Q: The target is a pentapeptide repeat-containing protein from bacteria.
Target sequence: MTKDEWIKLIASNTDEFNAKKPDSLDLSECDLSALDIKNADFTNVDFQGANFSECRLESVNFSHANLEGADLTRVHAAECDFQGANLQGTDFSYSSVTFSNFSDADMSGTVLNEADLSDSDFSGCENLSACRFDDGTIWPDPDKLPEDFDSTYSFDLSSLKDEEEAEQGEFEY
Starting binder sequence: NSKKLSEEQKKKIVKKFLKLMVKHAVKIYSREYIVFIFQNKRAERKGKPPAMTDEEFLKYVSEKIKKFLKTQFENLEKFLEEN
Every structure and binding effect discussed here is a computed estimate, and no experiment has yet tested any of them. The first mutant is p.Arg31Leu + p.Leu76Val. What do those two binder residues do beforehand?

A: Arg31, on the binder's first helix, lies against the target's Ala130, Cys131, Phe133 and Tyr153. Leu76, on the second helix, only grazes the target's Leu157. The double swap is predicted to bind worse, so the starting design remains the incumbent. The model no longer settles on one placement for the mutant, so its new contacts can't be read. The old contacts don't explain the loss, and the two swaps can't be separated.

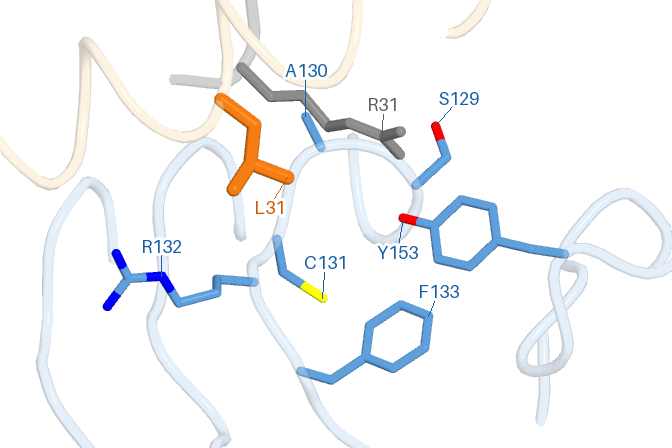
Close-up of p.Arg31Leu, with the old side chain in gray, the new one in orange and target residues including Ala130, Cys131, Phe133 and Tyr153 in blue. In every panel, a dashed line is a polar contact in that particular model; the text counts only contacts that most of the models share.

Q: Next is p.Gln9Glu + p.Phe38Ile + p.Asn83Gln. What is at stake?

A: Three separate places. Gln9, early in the first helix, rests on the target's Glu164 and Gln168. Phe38, further along that helix, covers the target's Glu68, Gln88 and Gly89. Asn83, at the binder's end, hydrogen-bonds to the target's Lys161. Together the swaps are computed to be unfavorable, and the incumbent stays. No reliable placement comes out of the model, so the new side chains' contacts are unknown. One plausible contributor is Glu9, which would put a negative charge beside the target's negative Glu164.

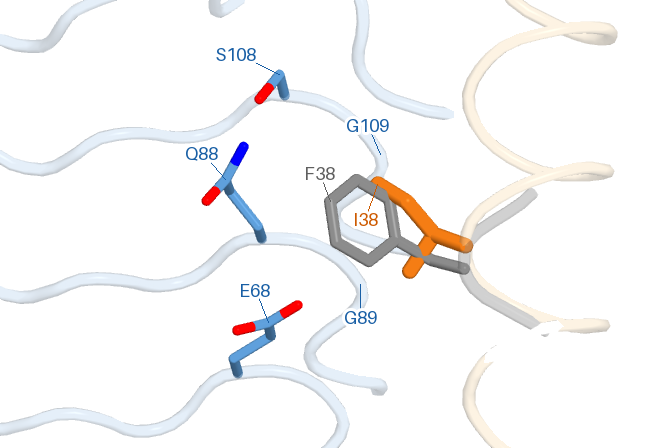
Close-up of p.Phe38Ile with the target's Glu68, Gln88, Gly89, Ser108 and Gly109.

Q: What about p.Arg31Trp + p.Phe38Leu, again on the starting design?

A: Both positions are familiar: Arg31 against Ala130, Cys131, Phe133 and Tyr153 of the target, and Phe38 over Glu68, Gln88 and Gly89. This mutant is predicted to bind much worse than the incumbent, which is kept. Its pose is too uncertain to show what Trp31 or Leu38 would touch. Leu38 gives up an aromatic ring, as Ile38 did, and that may be part of the cost, though Trp31 could matter as much.

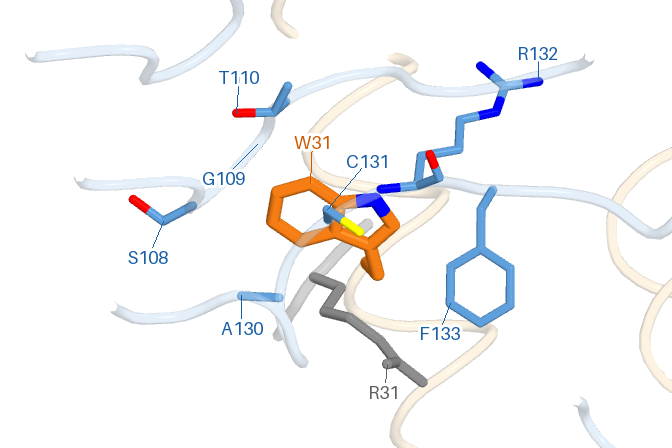
Close-up of p.Arg31Trp with target residues including Gly109, Ala130, Cys131, Arg132 and Phe133.

Q: Suppose position 31 loses its side chain altogether, in p.Leu20Ala + p.Arg31Gly?

A: Leu20 sits mid-helix against the target's Phe155 and Leu160, and Arg31 has the packing already described. The pair is predicted to be neutral, and the incumbent is not replaced. Ala20 keeps Phe155 but loses Leu160, while Gly31 only brushes Gly109 and Ala130. Nearby, Ile34 gains the target's Gln88, Val35 gains Val111, and Phe38 trades Gln88 for Gly69. Gln9 loses Glu164, and Arg45 loses Gln48. The gains and losses may simply offset each other.

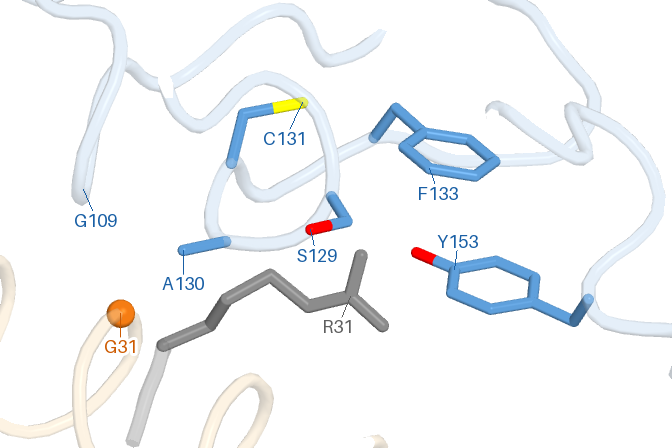
Close-up of p.Arg31Gly with the target's Gly109, Ser129, Ala130, Cys131, Phe133 and Tyr153.

Q: Now the second helix: p.Phe68His + p.Gln72Met + p.Phe79Val.

A: Phe68 packs against the target's Tyr153. Gln72 lightly touches Tyr153, Ser154 and Phe155, and Phe79 lies on Leu157 and Lys161. The triple swap is predicted to be deleterious, leaving the incumbent in place. The model gives no trustworthy arrangement for the mutant, so replacement contacts are not available. Val79 is much smaller than phenylalanine and would probably cover less of Leu157, but nothing here isolates it from the other two swaps.

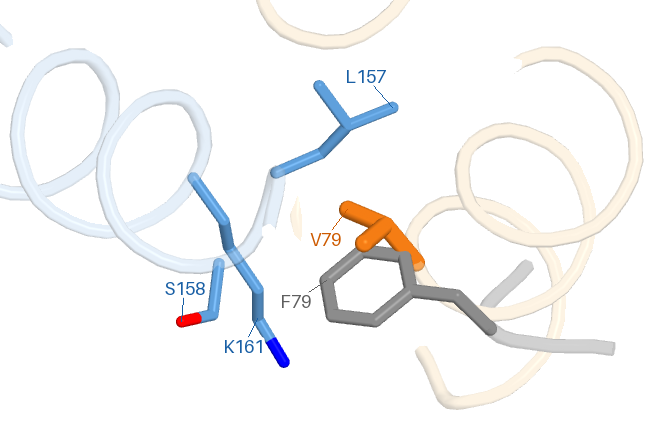
Close-up of p.Phe79Val with the target's Leu157, Ser158 and Lys161.

Q: And p.Leu5Trp + p.Glu32Leu?

A: Leu5, in the loop before the first helix, packs on the target's Lys161. Glu32, on that helix, forms a salt bridge with the target's Arg132. The mutant is computed to be unfavorable, and the incumbent holds. How Trp5 and Leu32 would sit is unclear, because the modelled complex is not well defined. Leucine cannot pair with Arg132's positive charge, which may explain some of the loss; the contribution of Trp5 is unresolved.

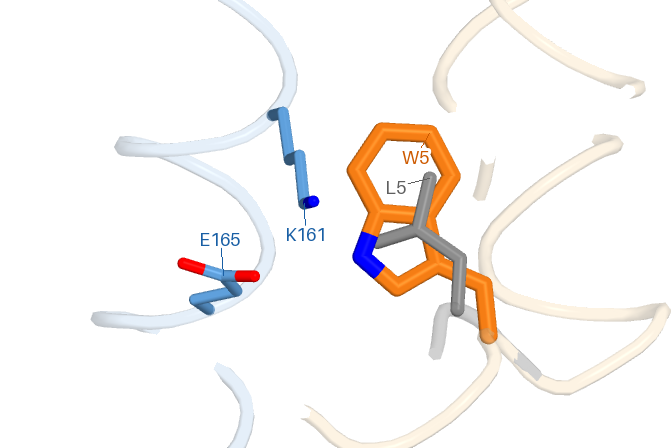
Close-up of p.Leu5Trp, laid onto the earlier design's pose, with the target's Lys161 and Glu165.

Q: Position 32 comes up again in p.Ile13Met + p.Glu32Asp + p.Arg45Leu. What do these residues hold?

A: Ile13 packs among the target's Leu160, Lys161 and Glu164. Glu32 has its salt bridge to Arg132. Arg45, near the far end of the first helix, pairs with the target's Glu29 and rests on Gln48. With all three swapped, binding is predicted to be much worse, so nothing is carried forward. The mutant's contacts can't be assigned with confidence. Asp32 keeps its negative charge, but Leu45 has none to offer Glu29, a likely though unproven part of the damage.

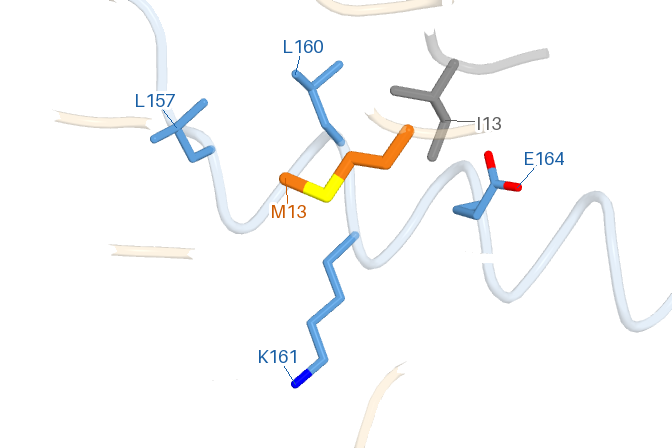
Close-up of p.Ile13Met with the target's Leu157, Leu160, Lys161 and Glu164.

Q: What if the charge at 45 is reversed, as in p.Arg45Glu + p.Lys46Arg?

A: Arg45 makes the salt bridge to the target's Glu29 and packs on Gln48, while its neighbor Lys46 merely skims Glu29. This mutant is predicted to be strongly deleterious, and the incumbent survives. The model finds no dependable placement. Glu45 would face Glu29 with a like charge, which is the probable problem; Lys46Arg keeps its positive charge and looks the milder change, although it was not tried alone.

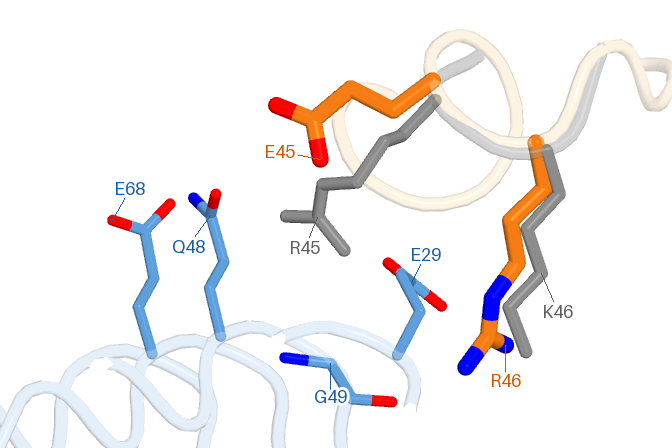
Close-up of p.Arg45Glu + p.Lys46Arg, laid onto the earlier design's pose, with the target's Glu29, Gln48, Gly49 and Glu68.

Q: Glycine returns at 31 with a different partner: p.Arg31Gly + p.Leu76Ala.

A: The incumbent still has Arg31 on Ala130, Cys131, Phe133 and Tyr153 of the target, and Leu76 at the edge of Leu157. This time the mutant is predicted to bind better, and it becomes the new incumbent. Gly31 barely meets Gly109 and Ala130, yet Ala76 now packs on Leu157. As with the earlier glycine mutant, Ile34 gains Gln88, Val35 gains Val111, and Phe38 exchanges Gln88 for Gly69; Arg45 loses Gln48. Less bulk at 31 may let its neighbors settle closer, but the benefit belongs to the pair.

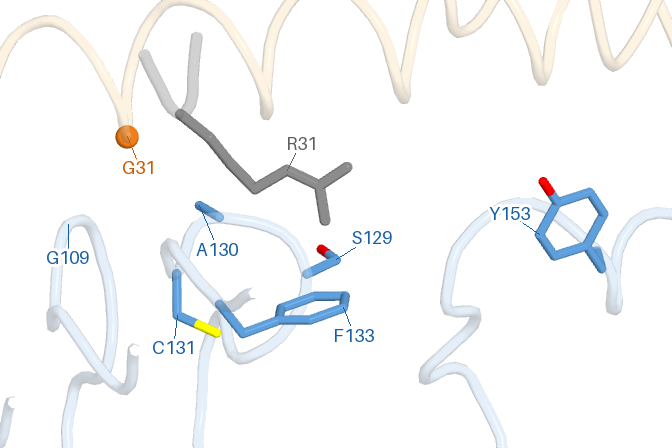
Close-up of p.Arg31Gly with the target's Gly109, Ser129, Ala130, Cys131, Phe133 and Tyr153.

Q: On that new background, consider p.Val35Gln + p.Phe79Met.

A: Val35 now packs against the target's Gly109, Val111 and Arg132, and Phe79 against Leu157, Ser158 and Lys161. Swapping both is computed to be highly unfavorable, and the incumbent is unchanged. No firm contacts can be given for Gln35 or Met79, since the predicted complex is poorly defined. A polar amide is a poor match for Val111, a reasonable suspect, but Met79 also replaces an aromatic ring and may share the blame.

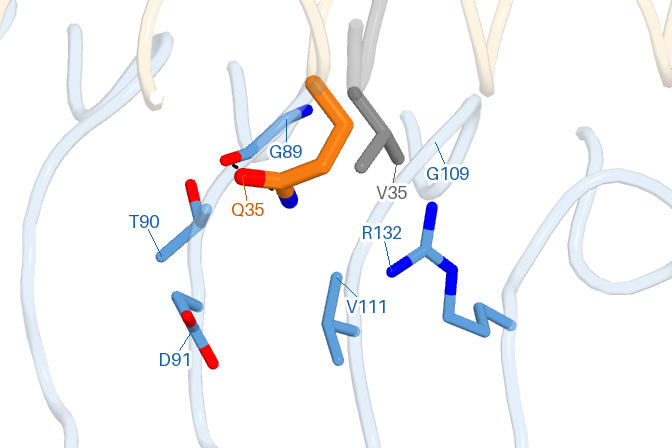
Close-up of p.Val35Gln with target residues including Gly109, Val111 and Arg132.

Q: Then p.Lys27Asn + p.Gln72Asn, one swap on each helix?

A: Neither original residue does much: Lys27 grazes the target's Ser129 and Ala130, and Gln72 grazes Tyr153 and Phe155. The mutant is predicted to be beneficial and takes over as the incumbent. Asn27 packs properly on Ser129 and Ala130. The side chain of Asn72 hydrogen-bonds to the backbone of Tyr153 and Phe155, and elsewhere the binder's Lys23 gains a salt bridge with the target's Asp148. The shorter amide at 72 seems to suit that stretch of backbone, though the two swaps share the credit.

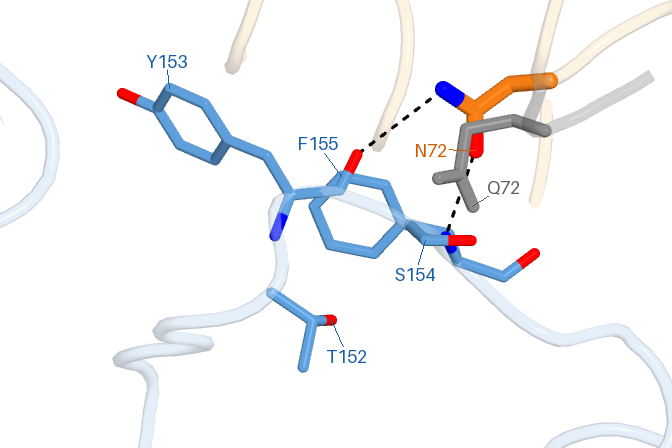
Close-up of p.Gln72Asn with the target's Thr152, Tyr153, Ser154 and Phe155.

Q: What happens with p.His24Lys + p.Ser30Ile?

A: His24 packs on the target's Phe155 from the first helix, and Ser30 barely reaches Ala130. The pair is predicted to be neutral, so the incumbent is retained. Lys24 makes only light contact with Asp150 and Phe155, and Ile30 is no closer to Ala130 than serine was. Gln9 gains Glu164, and both Phe17 and Leu20 gain Phe155, but Ile13 loses Leu157 and Phe68 loses Phe155. The neighbors may be making up for the weaker contact at 24.

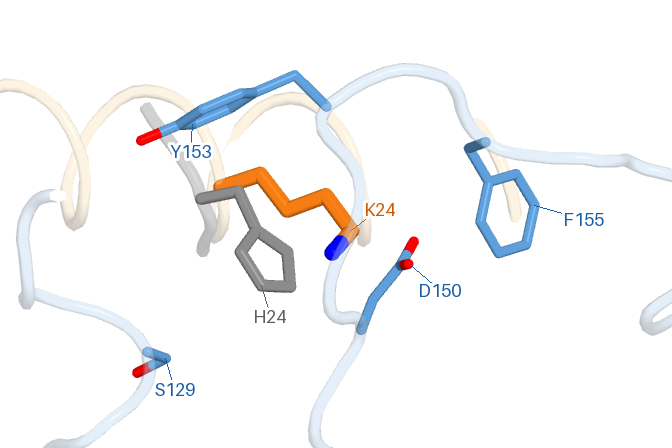
Close-up of p.His24Lys with the target's Ser129, Asp150, Tyr153 and Phe155.

Q: Lysine is tried at 24 once more, in p.His24Lys + p.Phe38His.

A: His24 still has its packing on Phe155, and Phe38 now covers the target's Glu68 and Gly69. Little changes overall: the mutant is computed to be about as favorable as the incumbent and does not displace it. Lys24 again sits lightly near Asp150 and Phe155. His38 hydrogen-bonds to Glu68 and packs on Glu68, Gly69 and Gly89. The shifts at Gln9, Phe17, Leu20, Ile13 and Phe68 recur, and Lys23 loses its salt bridge with Asp148. Histidine is still an aromatic ring, which may be why position 38 tolerates it.

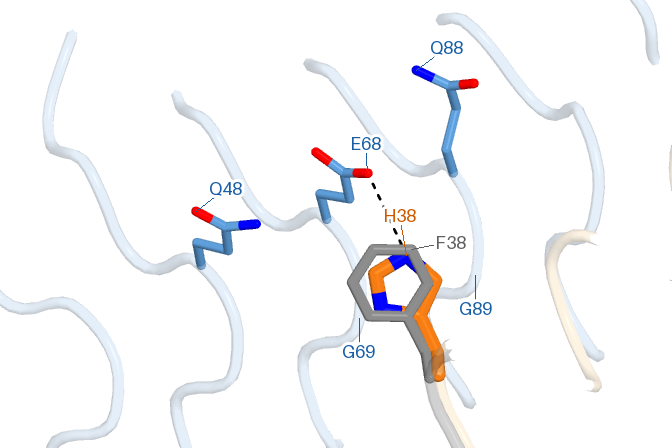
Close-up of p.Phe38His with the target's Gln48, Glu68, Gly69, Gln88 and Gly89.

Q: Now p.His24Gln + p.Gly31Arg + p.Asn72Gln, which restores two of the original residues.

A: In the incumbent, His24 packs on Phe155, Gly31 barely touches Gly109 and Ala130, and Asn72 hydrogen-bonds to the backbone of Tyr153 and Phe155. The triple mutant is predicted to bind much worse and is dropped. Its placement is too uncertain for any contact to be trusted. The longer Gln72 may not recover asparagine's hydrogen bond, but Gln24 and Arg31 could each contribute too.

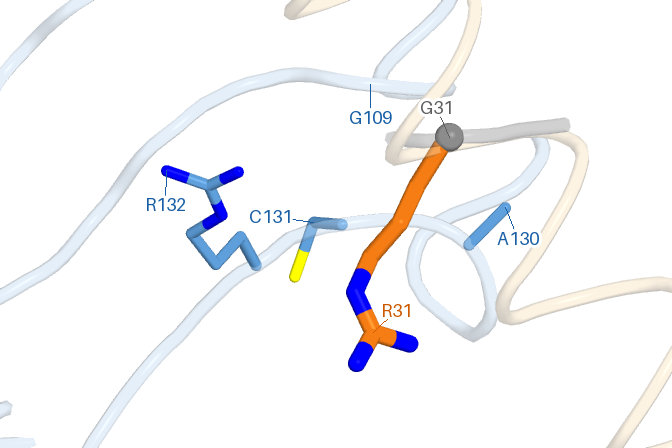
Close-up of p.Gly31Arg with the target's Gly109, Ala130, Cys131 and Arg132.

Q: How about p.Phe17Leu + p.Phe68Arg?

A: Phe17 packs on the target's Leu157, and Phe68 on Tyr153 and Phe155. The mutant is predicted to be deleterious, and the incumbent stands. Here the pose is readable: Leu17 touches Phe155 and Leu160, while Arg68 keeps only Tyr153. Gln9 gains Glu164, Leu20 gains Phe155, and Arg42 hydrogen-bonds to Gly69's backbone. Against that, Ile13 loses Leu157 and Leu160, and Ala76 loses Leu157. Weaker hydrophobic cover around Leu157 is the likeliest reason.

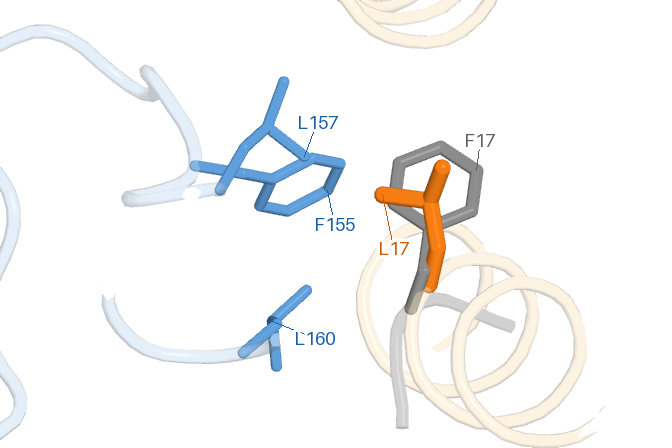
Close-up of p.Phe17Leu with the target's Phe155, Leu157 and Leu160.

Q: Next is p.Tyr29Phe + p.Val35Ile + p.Thr71Lys.

A: Only Val35 has steady contacts beforehand, with the target's Gly109, Val111 and Arg132; Tyr29 and Thr71 have none. The triple swap is computed to be favorable, and it becomes the incumbent. Ile35 keeps all three neighbors, Lys71 now packs on Ser154, and Phe29 still touches nothing. Arg45 also gains packing and a backbone hydrogen bond at Gly49. Isoleucine's slightly larger hydrophobic surface probably suits Val111, but the three effects are not separated.

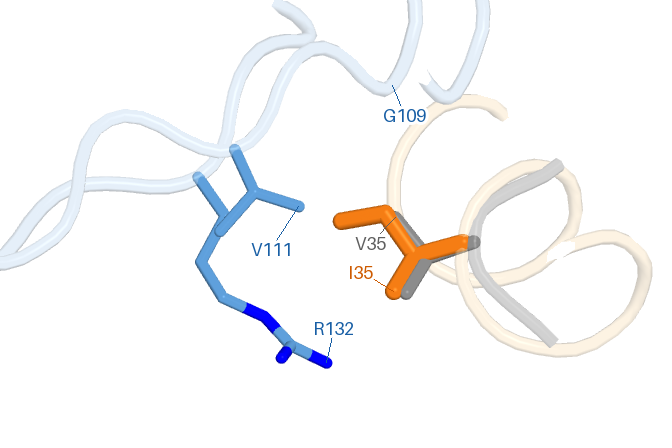
Close-up of p.Val35Ile with the target's Gly109, Val111 and Arg132.

Q: And p.Leu20Ile + p.Ser62Thr?

A: Leu20 packs on the target's Leu160, and Ser62, on the second helix, has no steady contact. The mutant is predicted to be neutral, so the incumbent keeps its place. Ile20 holds Leu160 and adds Phe155, while Thr62 remains without a contact. Leucine and isoleucine are equal in size and similarly greasy, which fits the small effect.

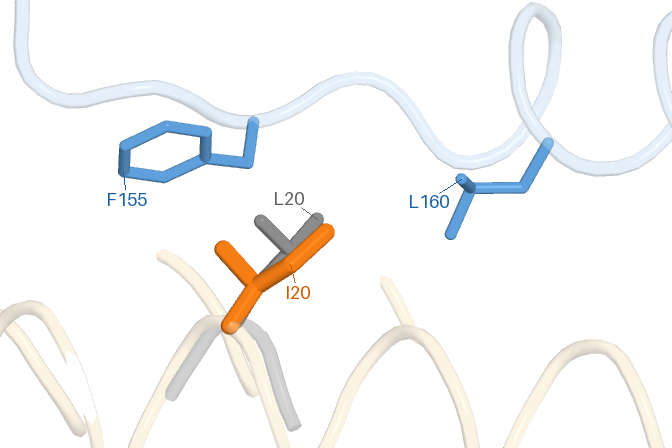
Close-up of p.Leu20Ile with the target's Phe155 and Leu160.

Q: Which design is best at the end?

A: The incumbent carrying Asn27, Phe29, Gly31, Ile35, Lys71, Asn72 and Ala76. It is predicted to bind far better than the starting design.
Final binder sequence: NSKKLSEEQKKKIVKKFLKLMVKHAVNIFSGEYIIFIFQNKRAERKGKPPAMTDEEFLKYVSEKIKKFLKKNFENAEKFLEEN

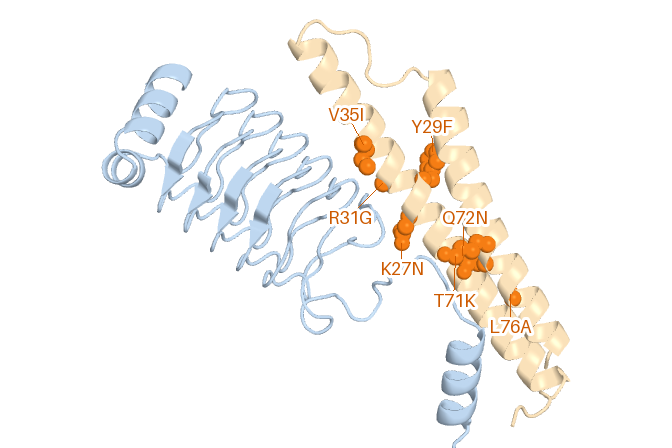
The whole final complex, with the target in pale blue, the binder in pale orange and the side chains that differ from the start as orange spheres.

Q: What, then, does this target want from a binder?

A: The predictions favor a hydrophobic center flanked by well-placed charges. Around the target's Phe155, Leu157 and Leu160, the binder uses Ile13, Phe17, Leu20, Phe68, Ala76 and Phe79. Large hydrophobic side chains suit most of these positions, with small alanine at 76. Position 20 is forgiving, while every mutant altering 13, 17, 68 or 79 is predicted to be worse, always alongside other swaps.

At the target's loops, position 35 favors a branched hydrophobic residue against Val111, and 38 an aromatic one beside Glu68 and Gly69. Glycine at 31 appears in both a neutral and a better mutant, whereas leucine and tryptophan there appear only in worse ones. Asparagine suits 72, where it bonds to the target's backbone, and probably 27.

For charge, the models favor Arg45 facing Glu29, Glu32 facing Arg132, and Lys16 near Glu164 and Glu167. Lys23 and Arg42 offer further pairings, with Asp148 and with Asp71 and Asp91. What to avoid is a negative charge at 45, and probably at 9, and a polar residue at 35. One loose end remains: the binder's Lys64 lies close to the target's Arg132, a like-charge contact that none of these mutants changes.